# Side-chain replacements in a minibinder against a bulb-type lectin domain protein

The target was a bulb-type lectin domain-containing protein from a Bacteroidota bacterium, possibly just one domain of it. The site comprised its N-terminal strands, the loop between them and a neighboring strand.

Target sequence: MYIIKTDSFGDTLWTKAYGGADLDYGYYVEQTIDSGYIISGSSNSFGVGNGDVYLIRTDLNGDTLWTKSYGGINYDVAKCVHQTTDNGFIISGTTQSQGGGDPQVHLIKTDINGSVIWTKTFGGGFVDNGRSGQQTSDGGYIVLGTSASFGGGYSSYLIKTDLNGDTLWTKLIGGTWNEEGYSVPTNI

Starting 66-residue minibinder: DPDSYIIIIDPNFKQNYADLDKGIILIPLSDVDVDKISKVTVVKKDGKIYVKFYDKDGNLLATVEI

Modelled complex:
Amino acid sequence: MYIIKTDSFGDTLWTKAYGGADLDYGYYVEQTIDSGYIISGSSNSFGVGNGDVYLIRTDLNGDTLWTKSYGGINYDVAKCVHQTTDNGFIISGTTQSQGGGDPQVHLIKTDINGSVIWTKTFGGGFVDNGRSGQQTSDGGYIVLGTSASFGGGYSSYLIKTDLNGDTLWTKLIGGTWNEEGYSVPTNI
Amino acid sequence: DPDSYIIIIDPNFKQNYADLDKGIILIPLSDVDVDKISKVTVVKKDGKIYVKFYDKDGNLLATVEI
Repeated sequence: MYIIKTDSFGDTLWTKAYGGADLDYGYYVEQTIDSGYIISGSSNSFGVGNGDVYLIRTDLNGDTLWTKSYGGINYDVAKCVHQTTDNGFIISGTTQSQGGGDPQVHLIKTDINGSVIWTKTFGGGFVDNGRSGQQTSDGGYIVLGTSASFGGGYSSYLIKTDLNGDTLWTKLIGGTWNEEGYSVPTNI
Repeated sequence: DPDSYIIIIDPNFKQNYADLDKGIILIPLSDVDVDKISKVTVVKKDGKIYVKFYDKDGNLLATVEI
């Protein structure tokens, strides 16, 4: 994996290489409040299995400040990362390691150093995938995913939480998944 | 408009992604010498969006539709 930063004219400011050849999915990058970067990734490798969520924290030059991995022996995927108002991070995706066998929507809250504060899983008895998630203006979180757990095939799965990641409400929206992509409005 | 672009290049990506308002581009590109890339442009042509990669001499190294 390579990351290229350019100026507004497209001229390269720096290029950095990160990780090995086994990172398969869903890199997401956001600029942090200190002008550095937070990068999420995951491995889909079927080799001796550390399908782990990765965070890479960099300075403004792309030099690594720290890396963290999260997840168990089973497949875990990060789809999205955002810095939260407490300068920590919220990571959204899918876990097979914590949800009792079937894939579940996964939400990880960390501090500024990437140390886990809490983790949450959401879904029913079938496949449930997290797509995106971000902090809402009330300090809680909104998570968008897909669910097969609630009948009628795959549906869009919307989860609103409090600031501790505890569910306030959920919604299922059938038949419209492929129109919305990976983003969730912040003002729900 | 972003003050800068972040382009992530990995040949193992299954699809491209772009948030041009934030200057974020993820590209499954395998046929470019990344160390030679000196300029990246985003171009609209015929209702399509292209990302072009140039070396330091202005030679086109790759073009990707997003």

Every structure here is a model, and every verdict on binding is a prediction from such a model, not a measurement.

At the start, binder residues 5 to 9 paired with target residues 2 to 6 through backbone hydrogen bonds, while binder Ser38 and Val40 bonded to target Thr12 and Gly10.

## 1. Y5R

Binder Tyr5 was hydrogen-bonded through its backbone to target Thr6. Computationally, the variant carrying Y5R bound comparably to the starting design and was not kept. Arg5 retained the backbone pairing, which probably mattered more here than the side chain.

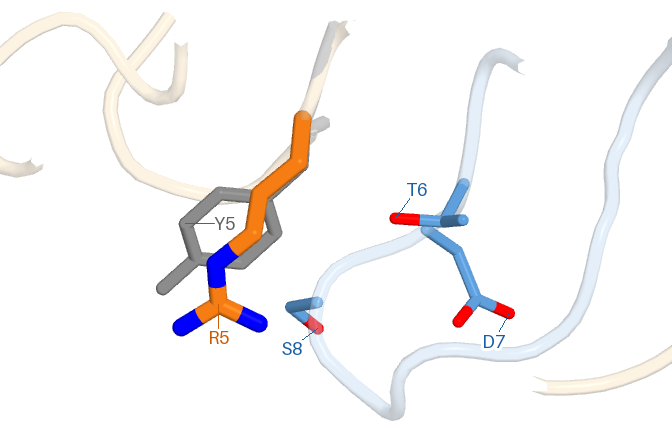
Y5R near target Thr6, Asp7 and Ser8, with the old side chain gray, the new one orange and target residues blue. Only one of the repeated predictions is pictured each time, with dashes for its possible hydrogen bonds; some don't hold up in repeat predictions, and the text doesn't count them.

## 2. I24E

Binder Ile24 rested against target Val29. Swapping in I24E was predicted to leave an equally good binder, so Ile stayed. Glu24 still touched Val29 and added a hydrogen bond to the backbone of target Gln31, perhaps offsetting the cost of a charge beside a hydrophobic residue.

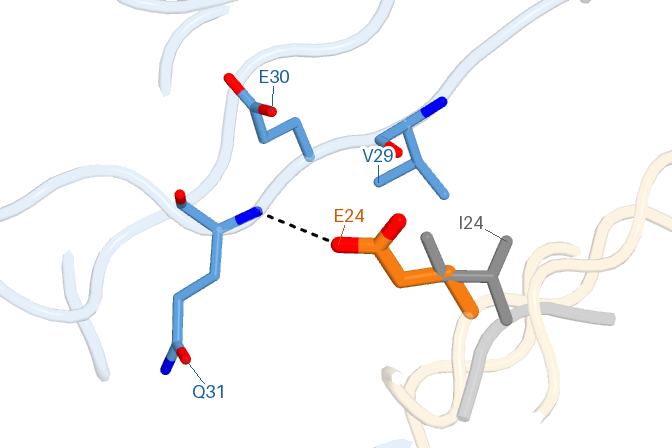
I24E beside target Val29, Glu30 and Gln31.

## 3. V34S

Binder Val34, in a loop, lay against target Tyr2 and Ile4. The predicted effect of V34S on binding was strongly detrimental. The variant could not be placed reliably, so its contacts were unknown. Small, polar serine presumably covered that hydrophobic patch poorly.

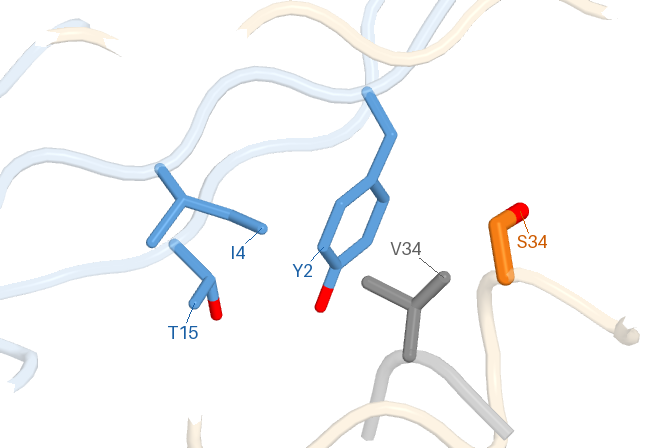
V34S with target Tyr2, Ile4 and Thr15.

## 4. I37Y

Binder Ile37 also leaned on target Ile4. Computationally, the I37Y variant bound less well than the starting design. Its binding mode was uncertain, but a large aromatic ring may not fit the space that isoleucine filled.

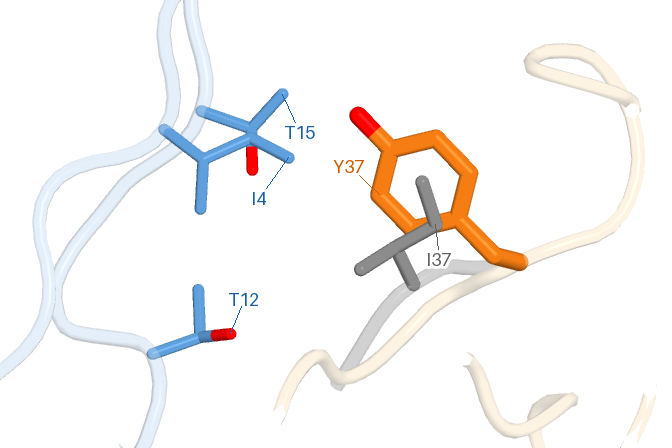
I37Y with target Ile4, Thr12 and Thr15.

## 5. I8L

Binder Ile8, on the pairing strand, contacted target Met1, Ile3 and Val29. Swapping in I8L gave a stronger predicted binder, which became the best design so far. Leu8 touched Met1, Ile3 and Gly26, while binder Asp10 now hydrogen-bonded to the Gly26 backbone and binder Asn12 met target Tyr25. Leucine branches farther from the backbone, which may have suited this hydrophobic surface better.

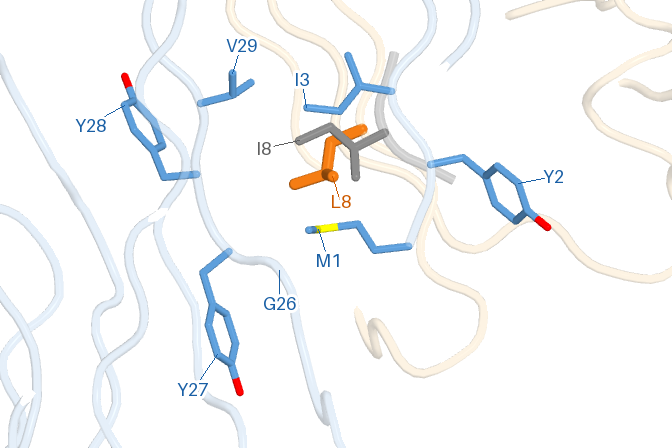
I8L among target Met1, Ile3, Gly26 and Val29.

## 6. K22R

Binder Lys22 only grazed target His82. The modelled effect of K22R on binding was neutral, and Lys stayed. Arg22 formed a salt bridge with target Glu30, but charge pairs exposed to water often earn little, which may have applied here.

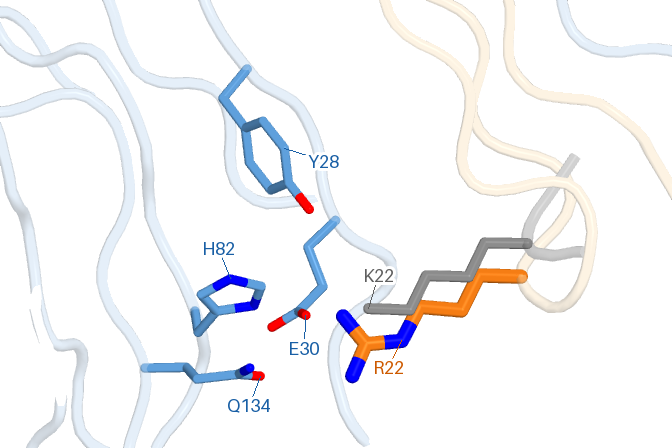
K22R near target Glu30 and His82.

## 7. F13L

Binder Phe13 sat in a loop against target Tyr27. Computationally, the F13L variant bound far more favorably than the best design so far and took its place, keeping I8L. Leu13 still touched Tyr27, and binder Lys22 gained a salt bridge to target Glu30. A similar bridge had done little for K22R, so the contacts did not explain the size of the gain. The smaller side chain may simply have fitted more easily.

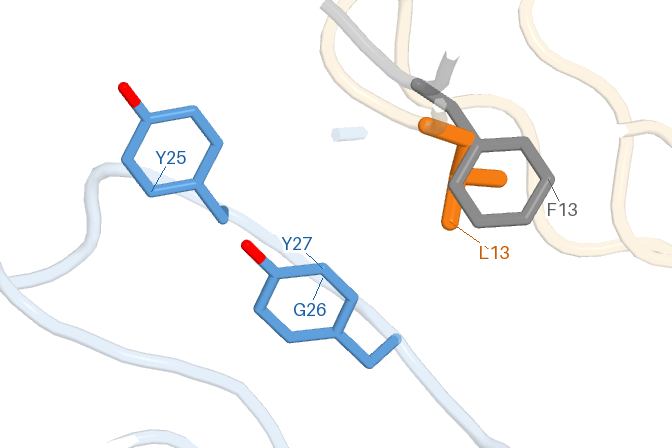
F13L beside target Tyr25, Gly26 and Tyr27.

## 8. D10L

Binder Asp10 touched target Met1 and hydrogen-bonded to the backbone of target Gly26. Swapping in D10L was predicted to leave a much weaker binder. Leu10 contacted Met1 and Tyr27, but its side chain could not make the hydrogen bond, and binder Leu8 lost touch with target Met1, Gly26 and Tyr28. The aspartate probably anchored this end of the strand.

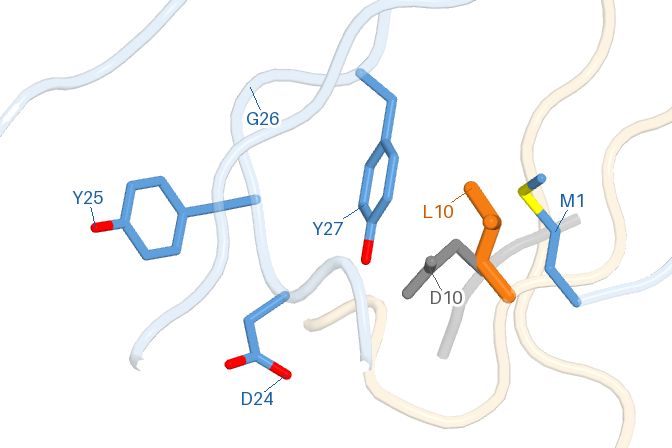
D10L near target Met1, Gly26 and Tyr27.

## 9. Q15E

Binder Gln15 had no lasting contact with the target. The predicted effect of Q15E was neutral, so it was set aside. Glu15 reached target Arg131 in a salt bridge, apparently too peripheral to help.

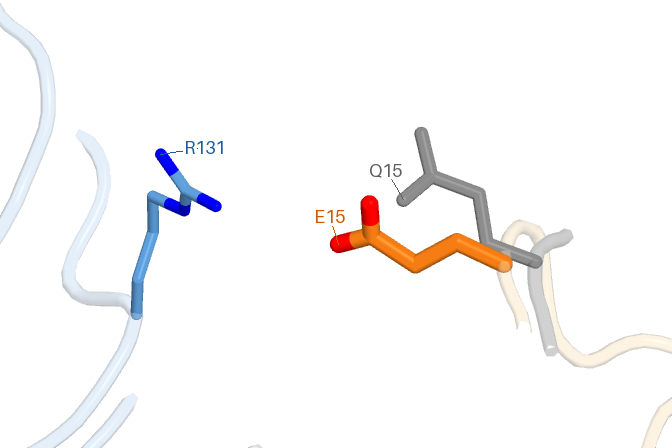
Q15E with target Arg131.

## 10. L8V

Binder Leu8 by now touched target Met1, Ile3, Gly26, Tyr28 and Val29. Computationally, the L8V variant bound unfavorably compared with the best design so far. Val8 no longer reached Gly26 or Tyr28, and binder Ser4 lost its hydrogen bond to target Lys5. Like isoleucine, valine branches close to the backbone, and it probably lacked leucine's reach.

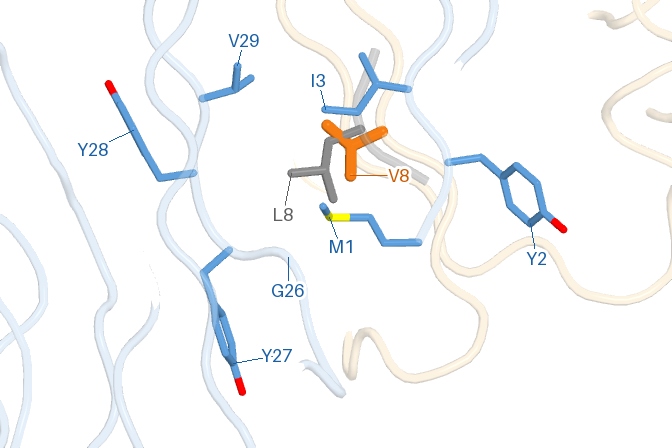
L8V among target Met1, Ile3, Gly26, Tyr28 and Val29.

## 11. I37L

Binder Ile37 still rested on target Ile4. Swapping in I37L gave a weaker predicted binder. Leu37 only brushed Ile4, and binder Ile7 and Val34 lost their side-chain contacts with it too. Since tyrosine had also fared worse, this spot seemed to depend on isoleucine's shape as well as its hydrophobicity.

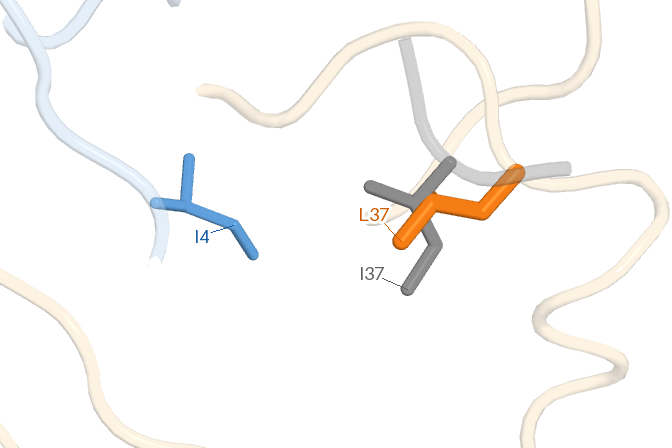
I37L at target Ile4, with the old binder laid onto the new pose.

## 12. P28S

Binder Pro28 lay in a loop, with no consistent target contact. The computed effect of P28S was favorable, and it joined I8L/F13L in the best design so far. Ser28 stayed clear of the target too, but the backbone of binder Ile37 gained a hydrogen bond to target Thr12. Removing proline's ring may have let the loop settle differently, though the contacts could not establish that.

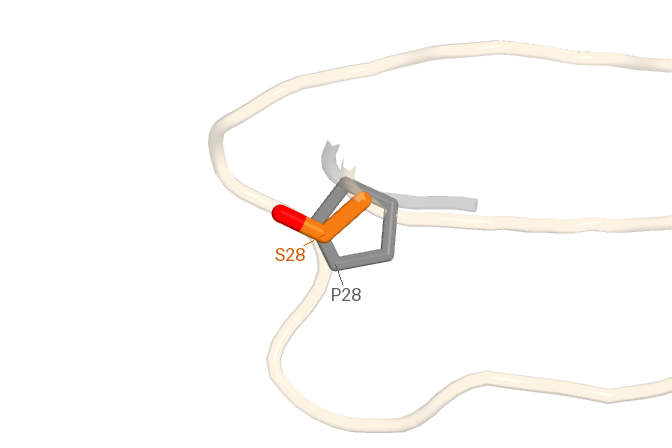
P28S, with no target residue close enough to be drawn.

## 13. D3L

Binder Asp3 touched target Ser8. Computationally, the D3L variant bound comparably to the best design so far, which stayed unchanged. Leu3 merely skimmed target Asp7 and Ser8, a polar edge that probably offered it little to bury against.

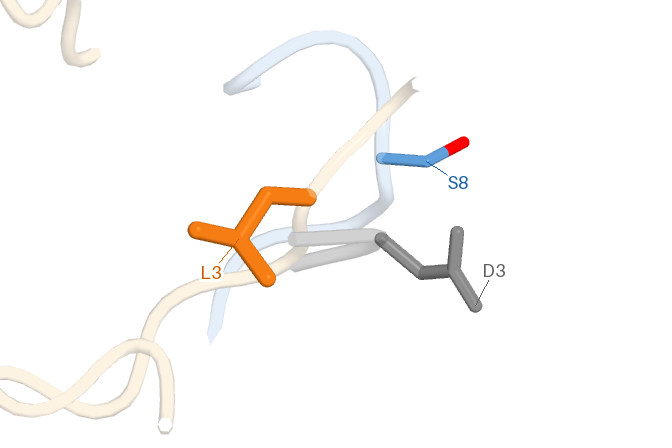
D3L beside target Ser8.

## 14. L8K

Binder Leu8 remained nestled among target Met1, Ile3, Gly26, Tyr28 and Val29. Swapping in L8K was predicted to leave a far weaker binder. No trustworthy arrangement of the complex emerged. Lysine had the length, but burying its charge in these largely nonpolar surroundings was probably too costly.

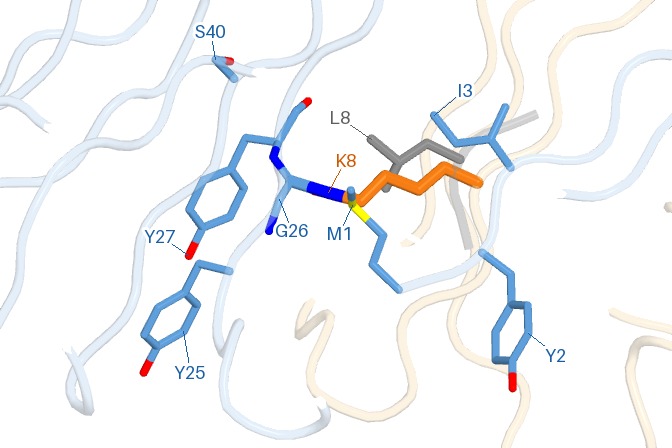
L8K near target Met1, Ile3, Gly26 and Tyr27.

## 15. L26F

Binder Leu26 lay against target Tyr28. The predicted effect of L26F was detrimental. Phe26 spread across target Tyr27, Tyr28 and Val29, but binder Leu8 lost Tyr28, binder Leu13 lost Tyr27, and the bond from binder Ile37 to target Thr12 disappeared. The ring seemed to gain its contacts by displacing its neighbors.

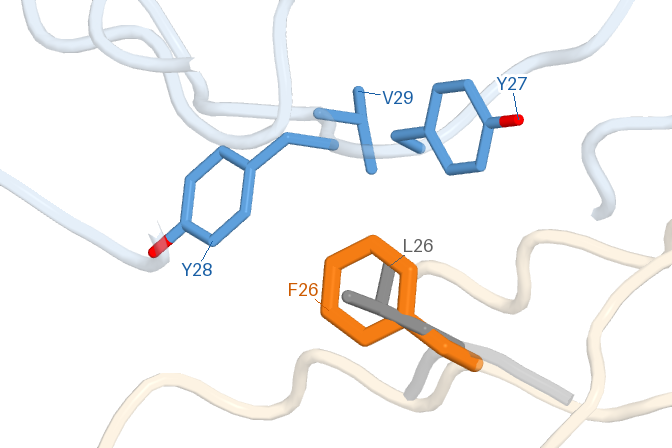
L26F against target Tyr27, Tyr28 and Val29.

## 16. I24G

Binder Ile24 now made only glancing contact with target Tyr28 and Val29. Computationally, the I24G variant bound far less favorably than the best design so far. Gly24 had no persistent target contact, and binder Ile37 lost its bond to target Thr12. Glutamate had been tolerated here earlier, so the likely problem was having no side chain at all: glycine tends to destabilize strands.

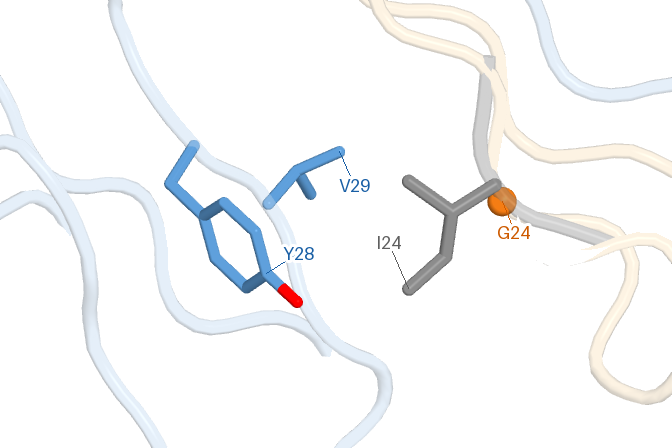
I24G near target Tyr28 and Val29.

## 17. Q15N

Binder Gln15 still made no stable contact with the target. Swapping in Q15N left an equally good predicted binder, and Gln stayed. Asn15 just grazed target Glu180, again suggesting a position outside the main interface.

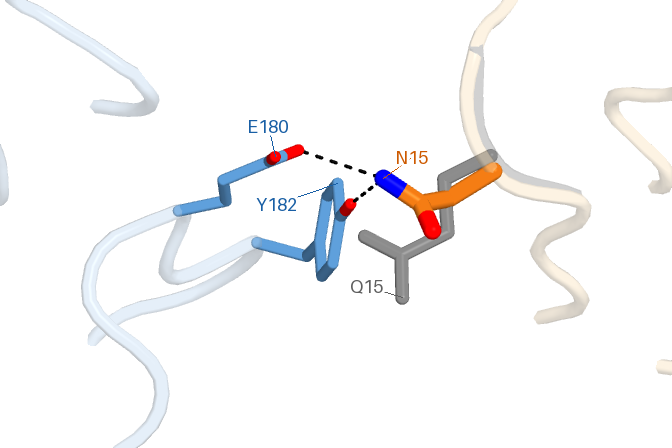
Q15N near target Glu180 and Tyr182.

## What this target wants from a binder

The best design overall carried I8L/F13L/P28S. It was predicted to bind far better than the starting design, and its interface was modelled with confidence.

Final sequence: DPDSYIILIDPNLKQNYADLDKGIILISLSDVDVDKISKVTVVKKDGKIYVKFYDKDGNLLATVEI

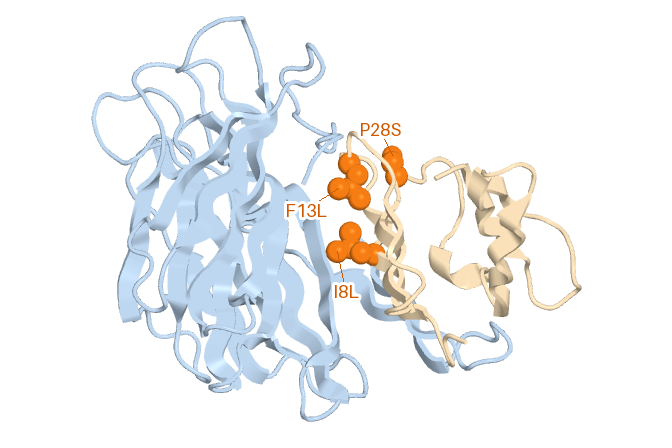
The final complex, with the target pale blue, the binder pale orange and the side chains that differ from the start as orange spheres.

The predictions favor a binder that pairs its backbone with target residues 2 to 6 and with target Gly10 and Thr12, flanked by well-fitted aliphatic side chains. On one side, binder position 8 did best with leucine, which reached across target Met1, Ile3, Gly26, Tyr28 and Val29. Leucine was also preferred to phenylalanine at binder positions 13 and 26, against target Tyr27 and Tyr28. On the other side, binder Val34 and Ile37 covered target Ile4.

The models also favor keeping binder Asp10 for its hydrogen bond to target Gly26, and serine over proline at binder position 28. Binder positions 3, 5, 15 and 22 tolerated the replacements tried, and new salt bridges from 15 and 22 brought no clear predicted gain.

In the binder, the predictions argue against a charged or shorter side chain at 8, leucine at 10, glycine at 24, serine at 34, leucine at 37, and aromatic rings at 13, 26 or 37.